The target was the saccharopine dehydrogenase NADP binding domain-containing protein from Fusarium.

Target sequence: MIDIVLLGATGYTGRLCASYMAQVLPGNVSWAIAGRSESKLQALHKELQLEEPKCTVYALDLASDEAISELVKTSRVIVNTIGPYATTCGTAVIRACAENGTDYVDW

Starting minibinder sequence: SEDEQEIILLKIAAKMLKVILRRQAEKAEEDLEQAEKDLERAKKGLGQIEKQLAETKASEESKKEVRKLLKEAKKALDKLEKKIEKAKQ

Here is the predicted structure of the unmutated complex.
């Protein structure tokens, strides 16, 4: 169970959000940076000098409703930073959060 | 603009703190030491958001929305603090 999942972490807004979360999240709050590309997520994790187990990498197929449902079930809060052209993905995430009772944060 | 993006980040930060504080208030009796640590870190986090909000050159209307979210997070912080105090009795 992960307290906060940052979805879209390797995008422009997502990277800024990840940097801010690294600075301000309470020390005992676990989180993950999530998105499509594991290699880009690992690079970001290293760039921001994040430490496991507090912050982990979560790569998933955002076209898969099953993958989104699994992510949501492992998450207490999802922060979605994916932009307008990923609206179909964002709709699936919002729907999964509502069905599971997971908290959802975006703009 | 960079000012608008900073406001968006501060909104997200305030919303996250509110959710975290509510969850910790629900679990405060299960792990009191952890709840106390969460309370102290949340106070620092709220202070950092307030400082950055005061320094940001965004519109006053945008700042008002962040202040509303901060007020909600402070209410959640107060609830956690009260739960901790009660659990110590």
């Amino acid at each position: 169970m992960i307290d906060i999942v940052l979805l879209g972490a390797t995008g422009y807004t997502g990277r800024l959000c990840a940097s801010y979360m690294a600075q301000v999240l309470p020390g005992n709050v676990s989180w993950a940076i999530a998105g499509r590309s594991e290699s880009k997520l690992q690079a970001l994790h290293k760039e921001l000098q994040l430490e496991e187990p507090k912050c982990t990498v979560y790569a998933l197929d955002l076209a898969s409703d099953e993958a989104i449902s699994e992510l949501v079930k492992t998450s207490r809060v999802i922060v979605n930073t994916i932009g307008p052209y990923a609206t179909t993905c964002g709709t699936a995430v919002i729907r999964a959060c509502a069905e599971n009772g997971t908290d959802y944060v975006d703009w | 603009s960079e000012d608008e993006q900073e406001i968006i980040l501060l909104k997200i930060a305030a919303k996250m703190l509110k959710v975290i504080l509510r969850r910790q208030a629900e679990k405060a009796e299960e792990d009191l030491e952890q709840a106390e640590k969460d309370l102290e870190r949340a106070k620092k986090g709220l202070g950092q958001i307030e400082k950055q909000l005061a320094e940001t050159k965004a519109s006053e209307e945008s700042k008002k929305e962040v202040r509303k979210l901060l007020k909600e997070a402070k209410k959640a912080l107060d609830k956690l603090e009260k739960k901790i105090e009660k659990a110590k009795q």

Every structure and effect reported here was computed by a predictive model, not measured.

## Round 1: position 23

Binder Arg23, in the first helix, was mutated to Glu. The starting design had no reliable placement on the target, so the arginine's contacts were unknown. For this mutation, the model expected binding to fall. The variant could not be placed either, leaving the cost of the charge reversal unexplained. The starting design remained the parent sequence.

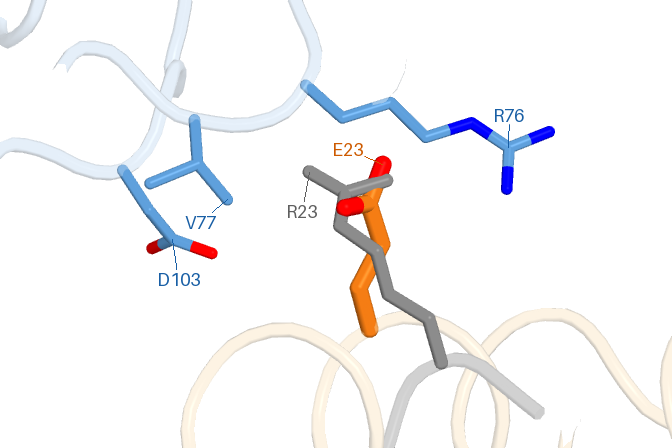
Arg23 to Glu, with the old side chain gray, the new one orange, and target Arg76, Val77 and Asp103 blue. Each close-up shows one of several predicted models, with close polar atoms joined by dashes; the text goes by what most predictions agree on, which may be fewer bonds.

## Round 2: positions 19 and 34

Val19 to Leu in the binder's first helix was paired with Gln34 to Tyr in its second, both at sites with unknown contacts. With these mutations, the modelled complex seemed more loosely bound. The pose was still uncertain, neither change could be singled out, and both were dropped.

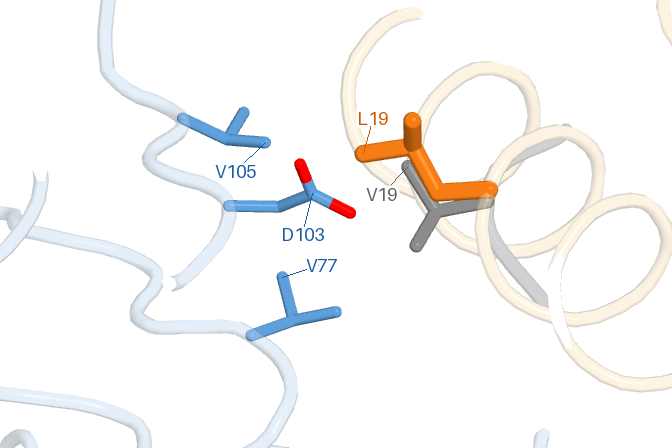
Val19 to Leu, shown with target Val77, Asp103 and Val105.

## Round 3: positions 16 and 41

Met16 to Leu in the binder's first helix came with Arg41 to Glu in its second, again without known prior contacts. Under this pair, predicted binding was better, and both entered the parent sequence. A defined pose emerged, with binder Leu16 against target Met21 and binder Glu41 making no lasting contact. Leucine plausibly suited that hydrophobic spot, but its effect was not separated from the charge change.

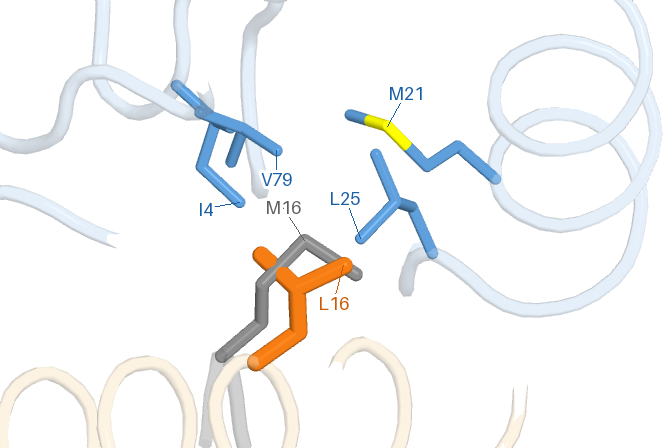
Met16 to Leu, shown with target Ile4, Met21, Leu25 and Val79.

## Round 4: position 41

Binder Glu41, which had no regular partner on the target, was mutated to Val. For this change, the model expected binding to hold about level. Val41 met target Pro26 in a shifted pose. Binder Arg23 gained a salt bridge to target Asp103, while binder Leu16 left target Met21 and binder Ile20 left target Leu25 and Pro26. Gains and losses may have cancelled, and Glu41 was retained.

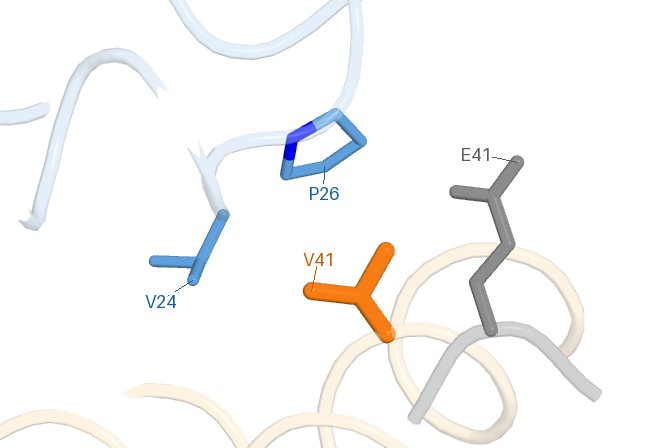
Glu41 to Val, shown with target Val24 and Pro26.

## Round 5: position 8

Binder Ile8, which rested against target Trp107 from the first helix, was mutated to Leu. With this mutation, the modelled complex seemed far more tightly bound, and Leu8 joined the parent sequence.

Leu8 lay against target Tyr12 and Leu16. Binder Ile12, Lys15 and Leu16 gained contacts with target Leu16, Trp107 and Cys17, respectively, although binder Gln24 lost a hydrogen bond to target Asn28. Leucine branches farther from the backbone than isoleucine and favors helices more, which may have helped seat this stretch.

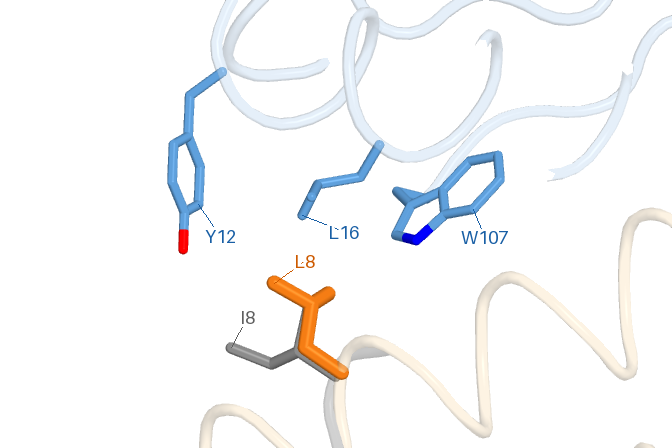
Ile8 to Leu with target Tyr12, Leu16 and Trp107, the old binder overlaid on the new pose.

## Round 6: position 5

Binder Gln5, hydrogen-bonded to target Tyr12 from early in the first helix, was mutated to Thr. Under this mutation, predicted binding was far worse, so Gln5 stayed. Thr5 only grazed target Leu16, and packing on target Val79, Met21 and Ile4 was lost farther along the helix. Threonine was probably too short to maintain the hydrogen bond.

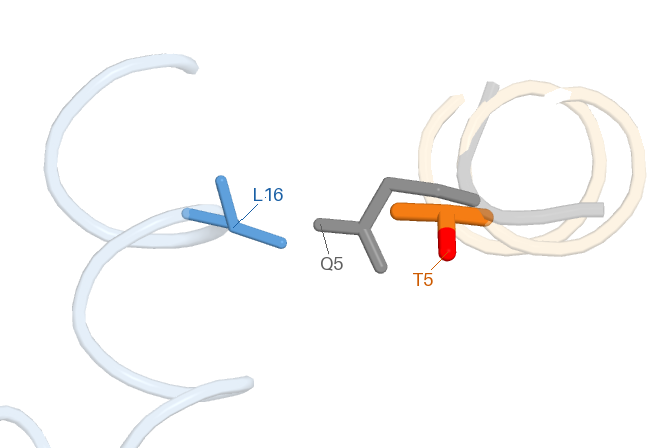
Gln5 to Thr with target Leu16, the old binder overlaid on the new pose.

## Round 7: position 27

Binder Lys27, in the first helix, was mutated to Arg. The lysine had formed a salt bridge with target Asp3 and a hydrogen bond to the backbone of target Asn28. For this swap, the model expected binding to fall, and Lys27 was kept. Arginine preserved both interactions, and binder Gln24 gained contacts nearby, but the bond to target Tyr12 and some packing on target Met21 and Ile4 disappeared. Accommodating the bulkier charged group may have disturbed the rest of the helix.

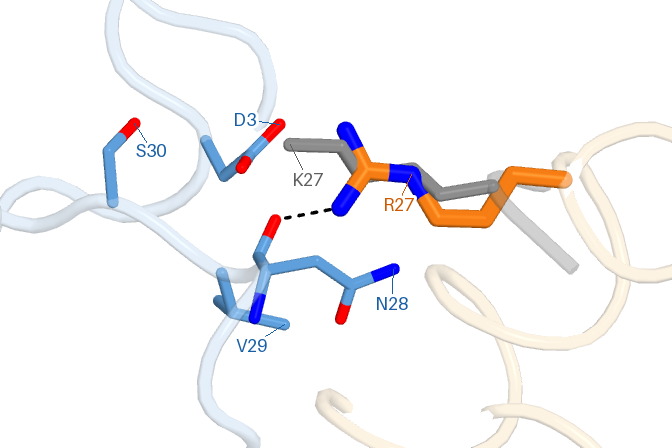
Lys27 to Arg, shown with target Asp3, Asn28, Val29 and Ser30.

## Round 8: position 9

Binder Leu9, a first-helix residue touching target Leu16, was mutated to Val. With valine, the predicted complex seemed far more loosely bound, and the parent sequence stood. Val9 reached target Leu16, Cys17 and Tyr20, but the pose moved, and binder Leu8 and Ile12 came off target Leu16. The shorter side chain apparently found extra partners at its neighbors' expense.

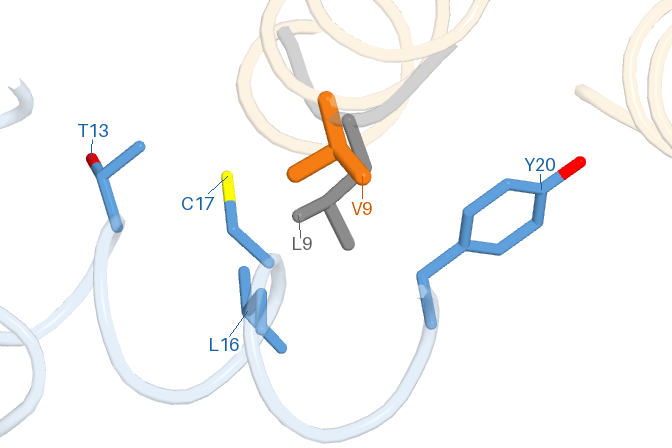
Leu9 to Val with target Thr13, Leu16, Cys17 and Tyr20, the old binder overlaid on the new pose.

## Round 9: positions 9 and 20

Leu9 to Val was combined with Ile20 to Leu in the binder's first helix. Leu9 had touched target Leu16, and Ile20 had sat against target Met21, Leu25 and Pro26. Under the pair, computed binding was far worse, and neither was kept. In a displaced pose, Val9 again met target Leu16, Cys17 and Tyr20, while Leu20 moved to target Ile4. Val9 alone had already been very costly, so this round could not establish Leu20's share.

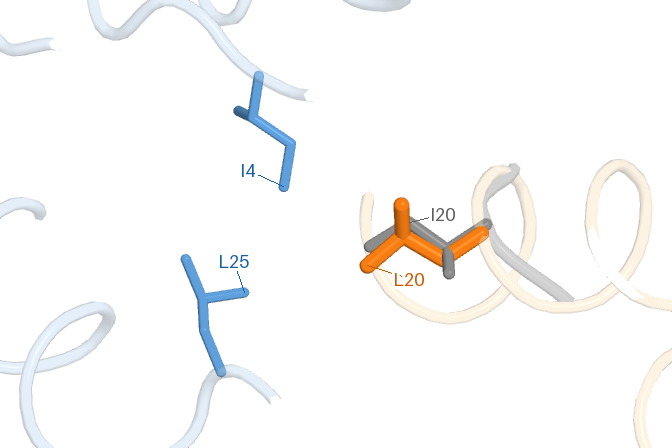
Ile20 to Leu with target Ile4 and Leu25, the old binder overlaid on the new pose.

## Round 10: position 27

Binder Lys27, the partner of target Asp3 and Asn28, was mutated to Ile. For this mutation, the model expected binding to fall sharply, and it was discarded. Ile27 still touched target Asn28, but its hydrocarbon side chain could supply neither the salt bridge nor the hydrogen bond, a likely cause of the drop. Binder Arg23 also lost its packing on target Ile4 and Val77.

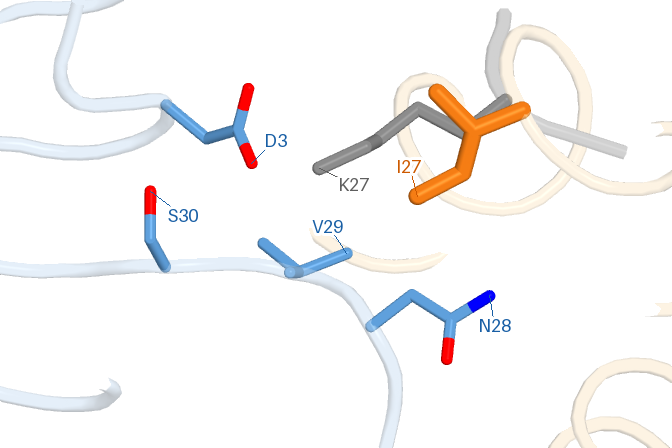
Lys27 to Ile, shown with target Asp3, Asn28, Val29 and Ser30.

## Round 11: position 20

Binder Ile20, nestled against target Met21, Leu25 and Pro26, was mutated to Leu on its own. With this change, the modelled complex seemed much more loosely bound, so Ile20 stayed. Leu20 again went to target Ile4 as the binder shifted, and binder Ile12 lost target Leu16 and Cys17. Since these isomers are similarly hydrophobic, the patch probably preferred isoleucine's shape.

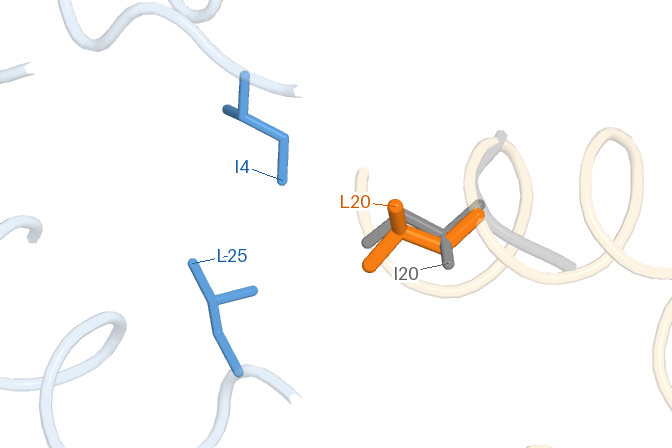
Ile20 to Leu with target Ile4 and Leu25, the old binder overlaid on the new pose.

## Round 12: position 8

Binder Leu8, which lay against target Tyr12 and Leu16, was mutated to Asp. Under this mutation, predicted binding was far worse, and Leu8 was retained. Asp8 found no stable partner, and binder Gln5 lost its hydrogen bond to target Tyr12. A short, charged side chain is costly to take out of water and was probably a poor match for this largely nonpolar surface.

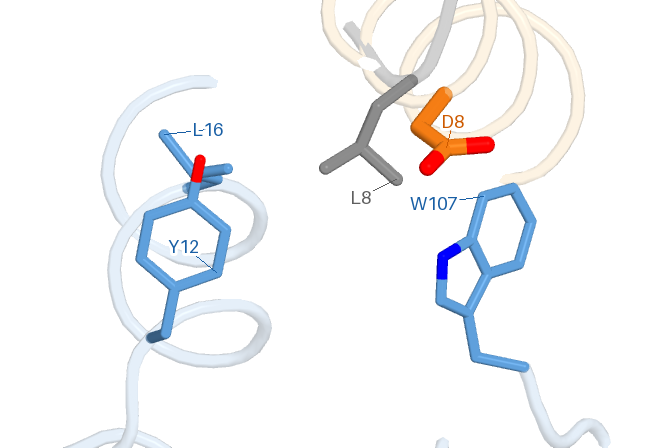
Leu8 to Asp, shown with target Tyr12, Leu16 and Trp107.

## Round 13: positions 5 and 60

Binder Gln5 to Thr was paired with Glu60 to Asp in the third helix. Gln5 had bonded to target Tyr12, whereas Glu60 had no persistent target contact. For the pair, the model expected binding to fall steeply, and both were dropped. Thr5 only brushed target Tyr12, and Asp60 stayed out of the interface. The packing losses of round 6 recurred, suggesting that threonine was enough to explain the result.

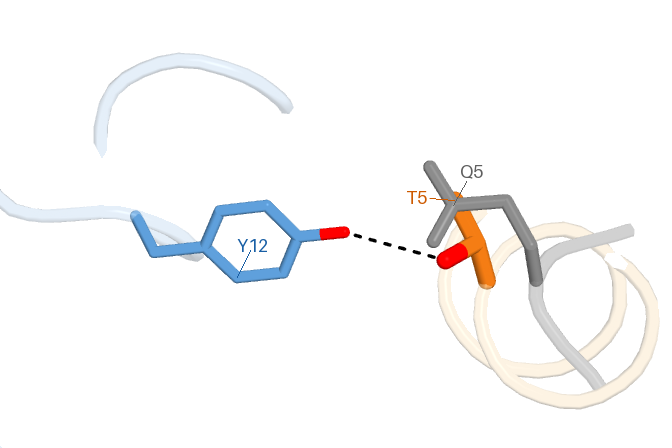
Gln5 to Thr, shown with target Tyr12.

## Round 14: positions 8 and 38

Binder Leu8 to Ile came with Asp38 to Ala in the second helix. Leu8 had contacted target Tyr12 and Leu16, and Asp38 had contacted target Pro26. With both mutations, the modelled complex seemed about as tightly bound, and the parent sequence was unchanged.

Ile8 scarcely reached target Leu16, Ala38 stayed on target Pro26, and binder Leu17 and Val19 picked up target Tyr20 and Val79, respectively. Given leucine's large advantage in round 5, Ala38 may have offset the reversion, although its own contacts did not show how.

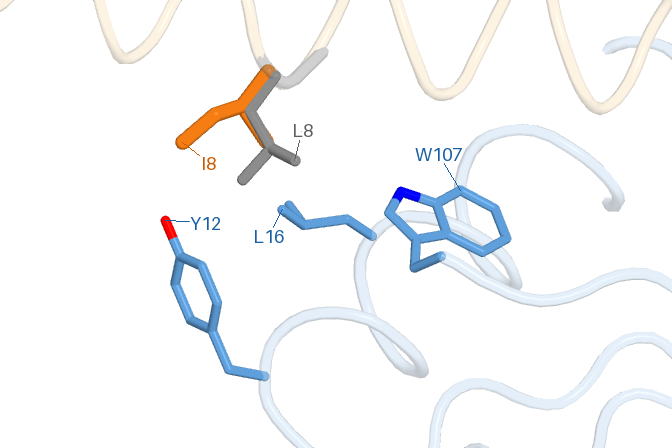
Leu8 to Ile, shown with target Tyr12, Leu16 and Trp107.

## Round 15: position 12

Binder Ile12, set in the first helix against target Leu16, Cys17 and Trp107, was mutated to Gln. Under this mutation, computed binding was far worse, and Ile12 stayed. The binder could no longer be placed reliably, so no new contacts could be read. A polar amide was probably ill suited to that hydrophobic cluster.

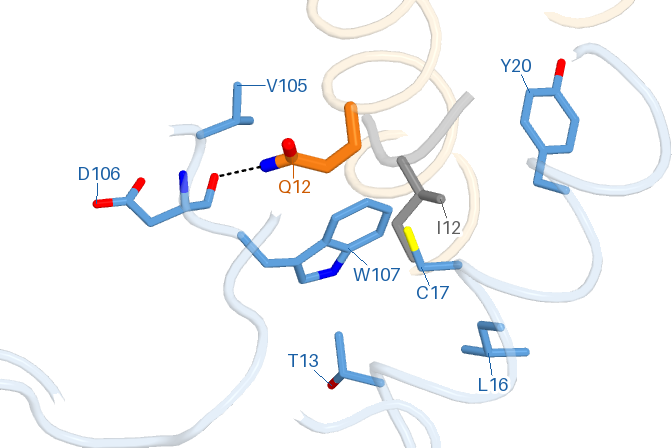
Ile12 to Gln, shown with target residues including Leu16, Cys17, Tyr20 and Trp107.

## Round 16: positions 8 and 34

Binder Leu8 to Ile was combined with Gln34 to Glu. Leu8 had leaned on target Tyr12 and Leu16, while Gln34 had only skimmed target Pro26, Gly27 and Asn28. For these mutations, the model expected a large fall in binding, and neither was adopted. The pose changed, with Ile8 back on target Trp107 and Glu34 against target Asn28. The packing gained in round 5 was undone, which pointed toward the reversion, though a contribution from Glu34 could not be excluded.

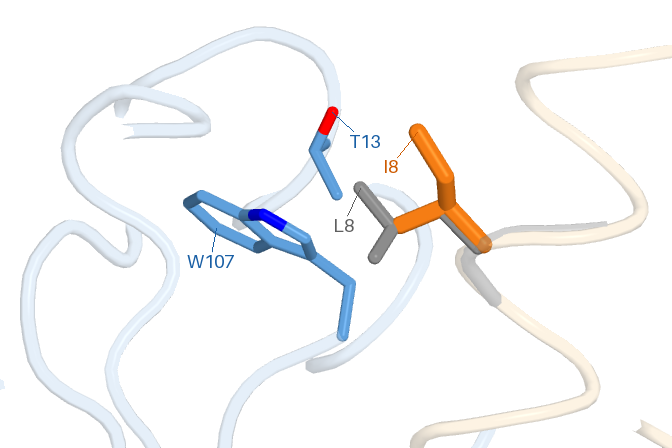
Leu8 to Ile with target Thr13 and Trp107, the old binder overlaid on the new pose.

## Round 17: position 20

Binder Ile20, in contact with target Met21, Leu25 and Pro26, was mutated to Asn. With asparagine, the predicted complex seemed far more loosely bound, and the mutation was discarded. No dependable pose remained. Together with the leucine result, this suggested that the site needed both a nonpolar side chain and a particular shape.

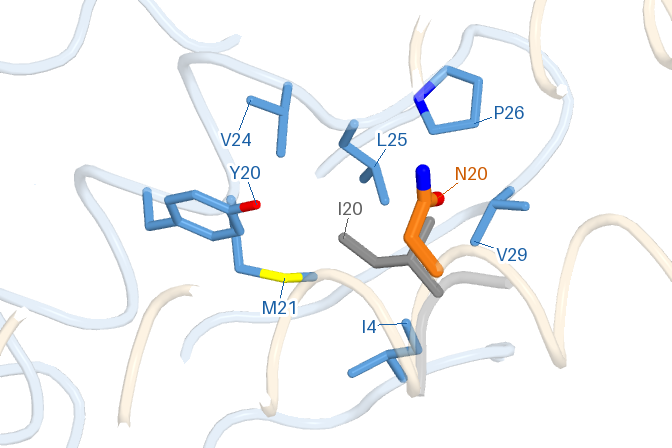
Ile20 to Asn with target residues including Met21, Leu25 and Pro26, the variant overlaid on the parent's pose.

## Final design and target preferences

The best design carried Ile8 to Leu, Met16 to Leu and Arg41 to Glu. It was predicted to bind far better than the start, with a confidently modelled interface.

Final sequence: SEDEQEILLLKIAAKLLKVILRRQAEKAEEDLEQAEKDLEEAKKGLGQIEKQLAETKASEESKKEVRKLLKEAKKALDKLEKKIEKAKQ

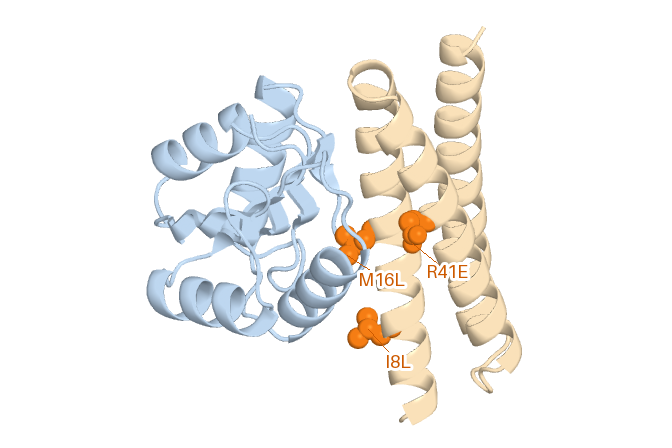
The final complex, with the target pale blue, the binder pale orange and side chains that differ from the start as orange spheres.

The predictions favored a first helix with a hydrophobic face and polar contacts at both ends. Binder Leu8, Leu9 and Ile12 gathered around target Leu16, with Ile12 also reaching target Cys17 and Trp107. Binder Leu16 covered target Cys17, Tyr20, Met21 and Val79, and binder Ile20 fitted target Met21, Leu25 and Pro26.

At the ends, the model preferred binder Gln5 for its hydrogen bond to target Tyr12, and binder Lys27 for its links to target Asp3 and Asn28. Binder Arg23 also formed a salt bridge with target Asp3, despite lying near the like charge of target Arg76. Binder Ala13, Lys15, Val19, Gln24 and Asp38 added contacts that were less directly tested.

The predictions argued against polar replacements at binder positions 8, 12 and 20, shorter side chains at 5 and 9, and loss of positive charge at 23 or 27. They also disfavored Ile20 to Leu and Lys27 to Arg, suggesting that this target wanted a close match of shape as well as chemistry.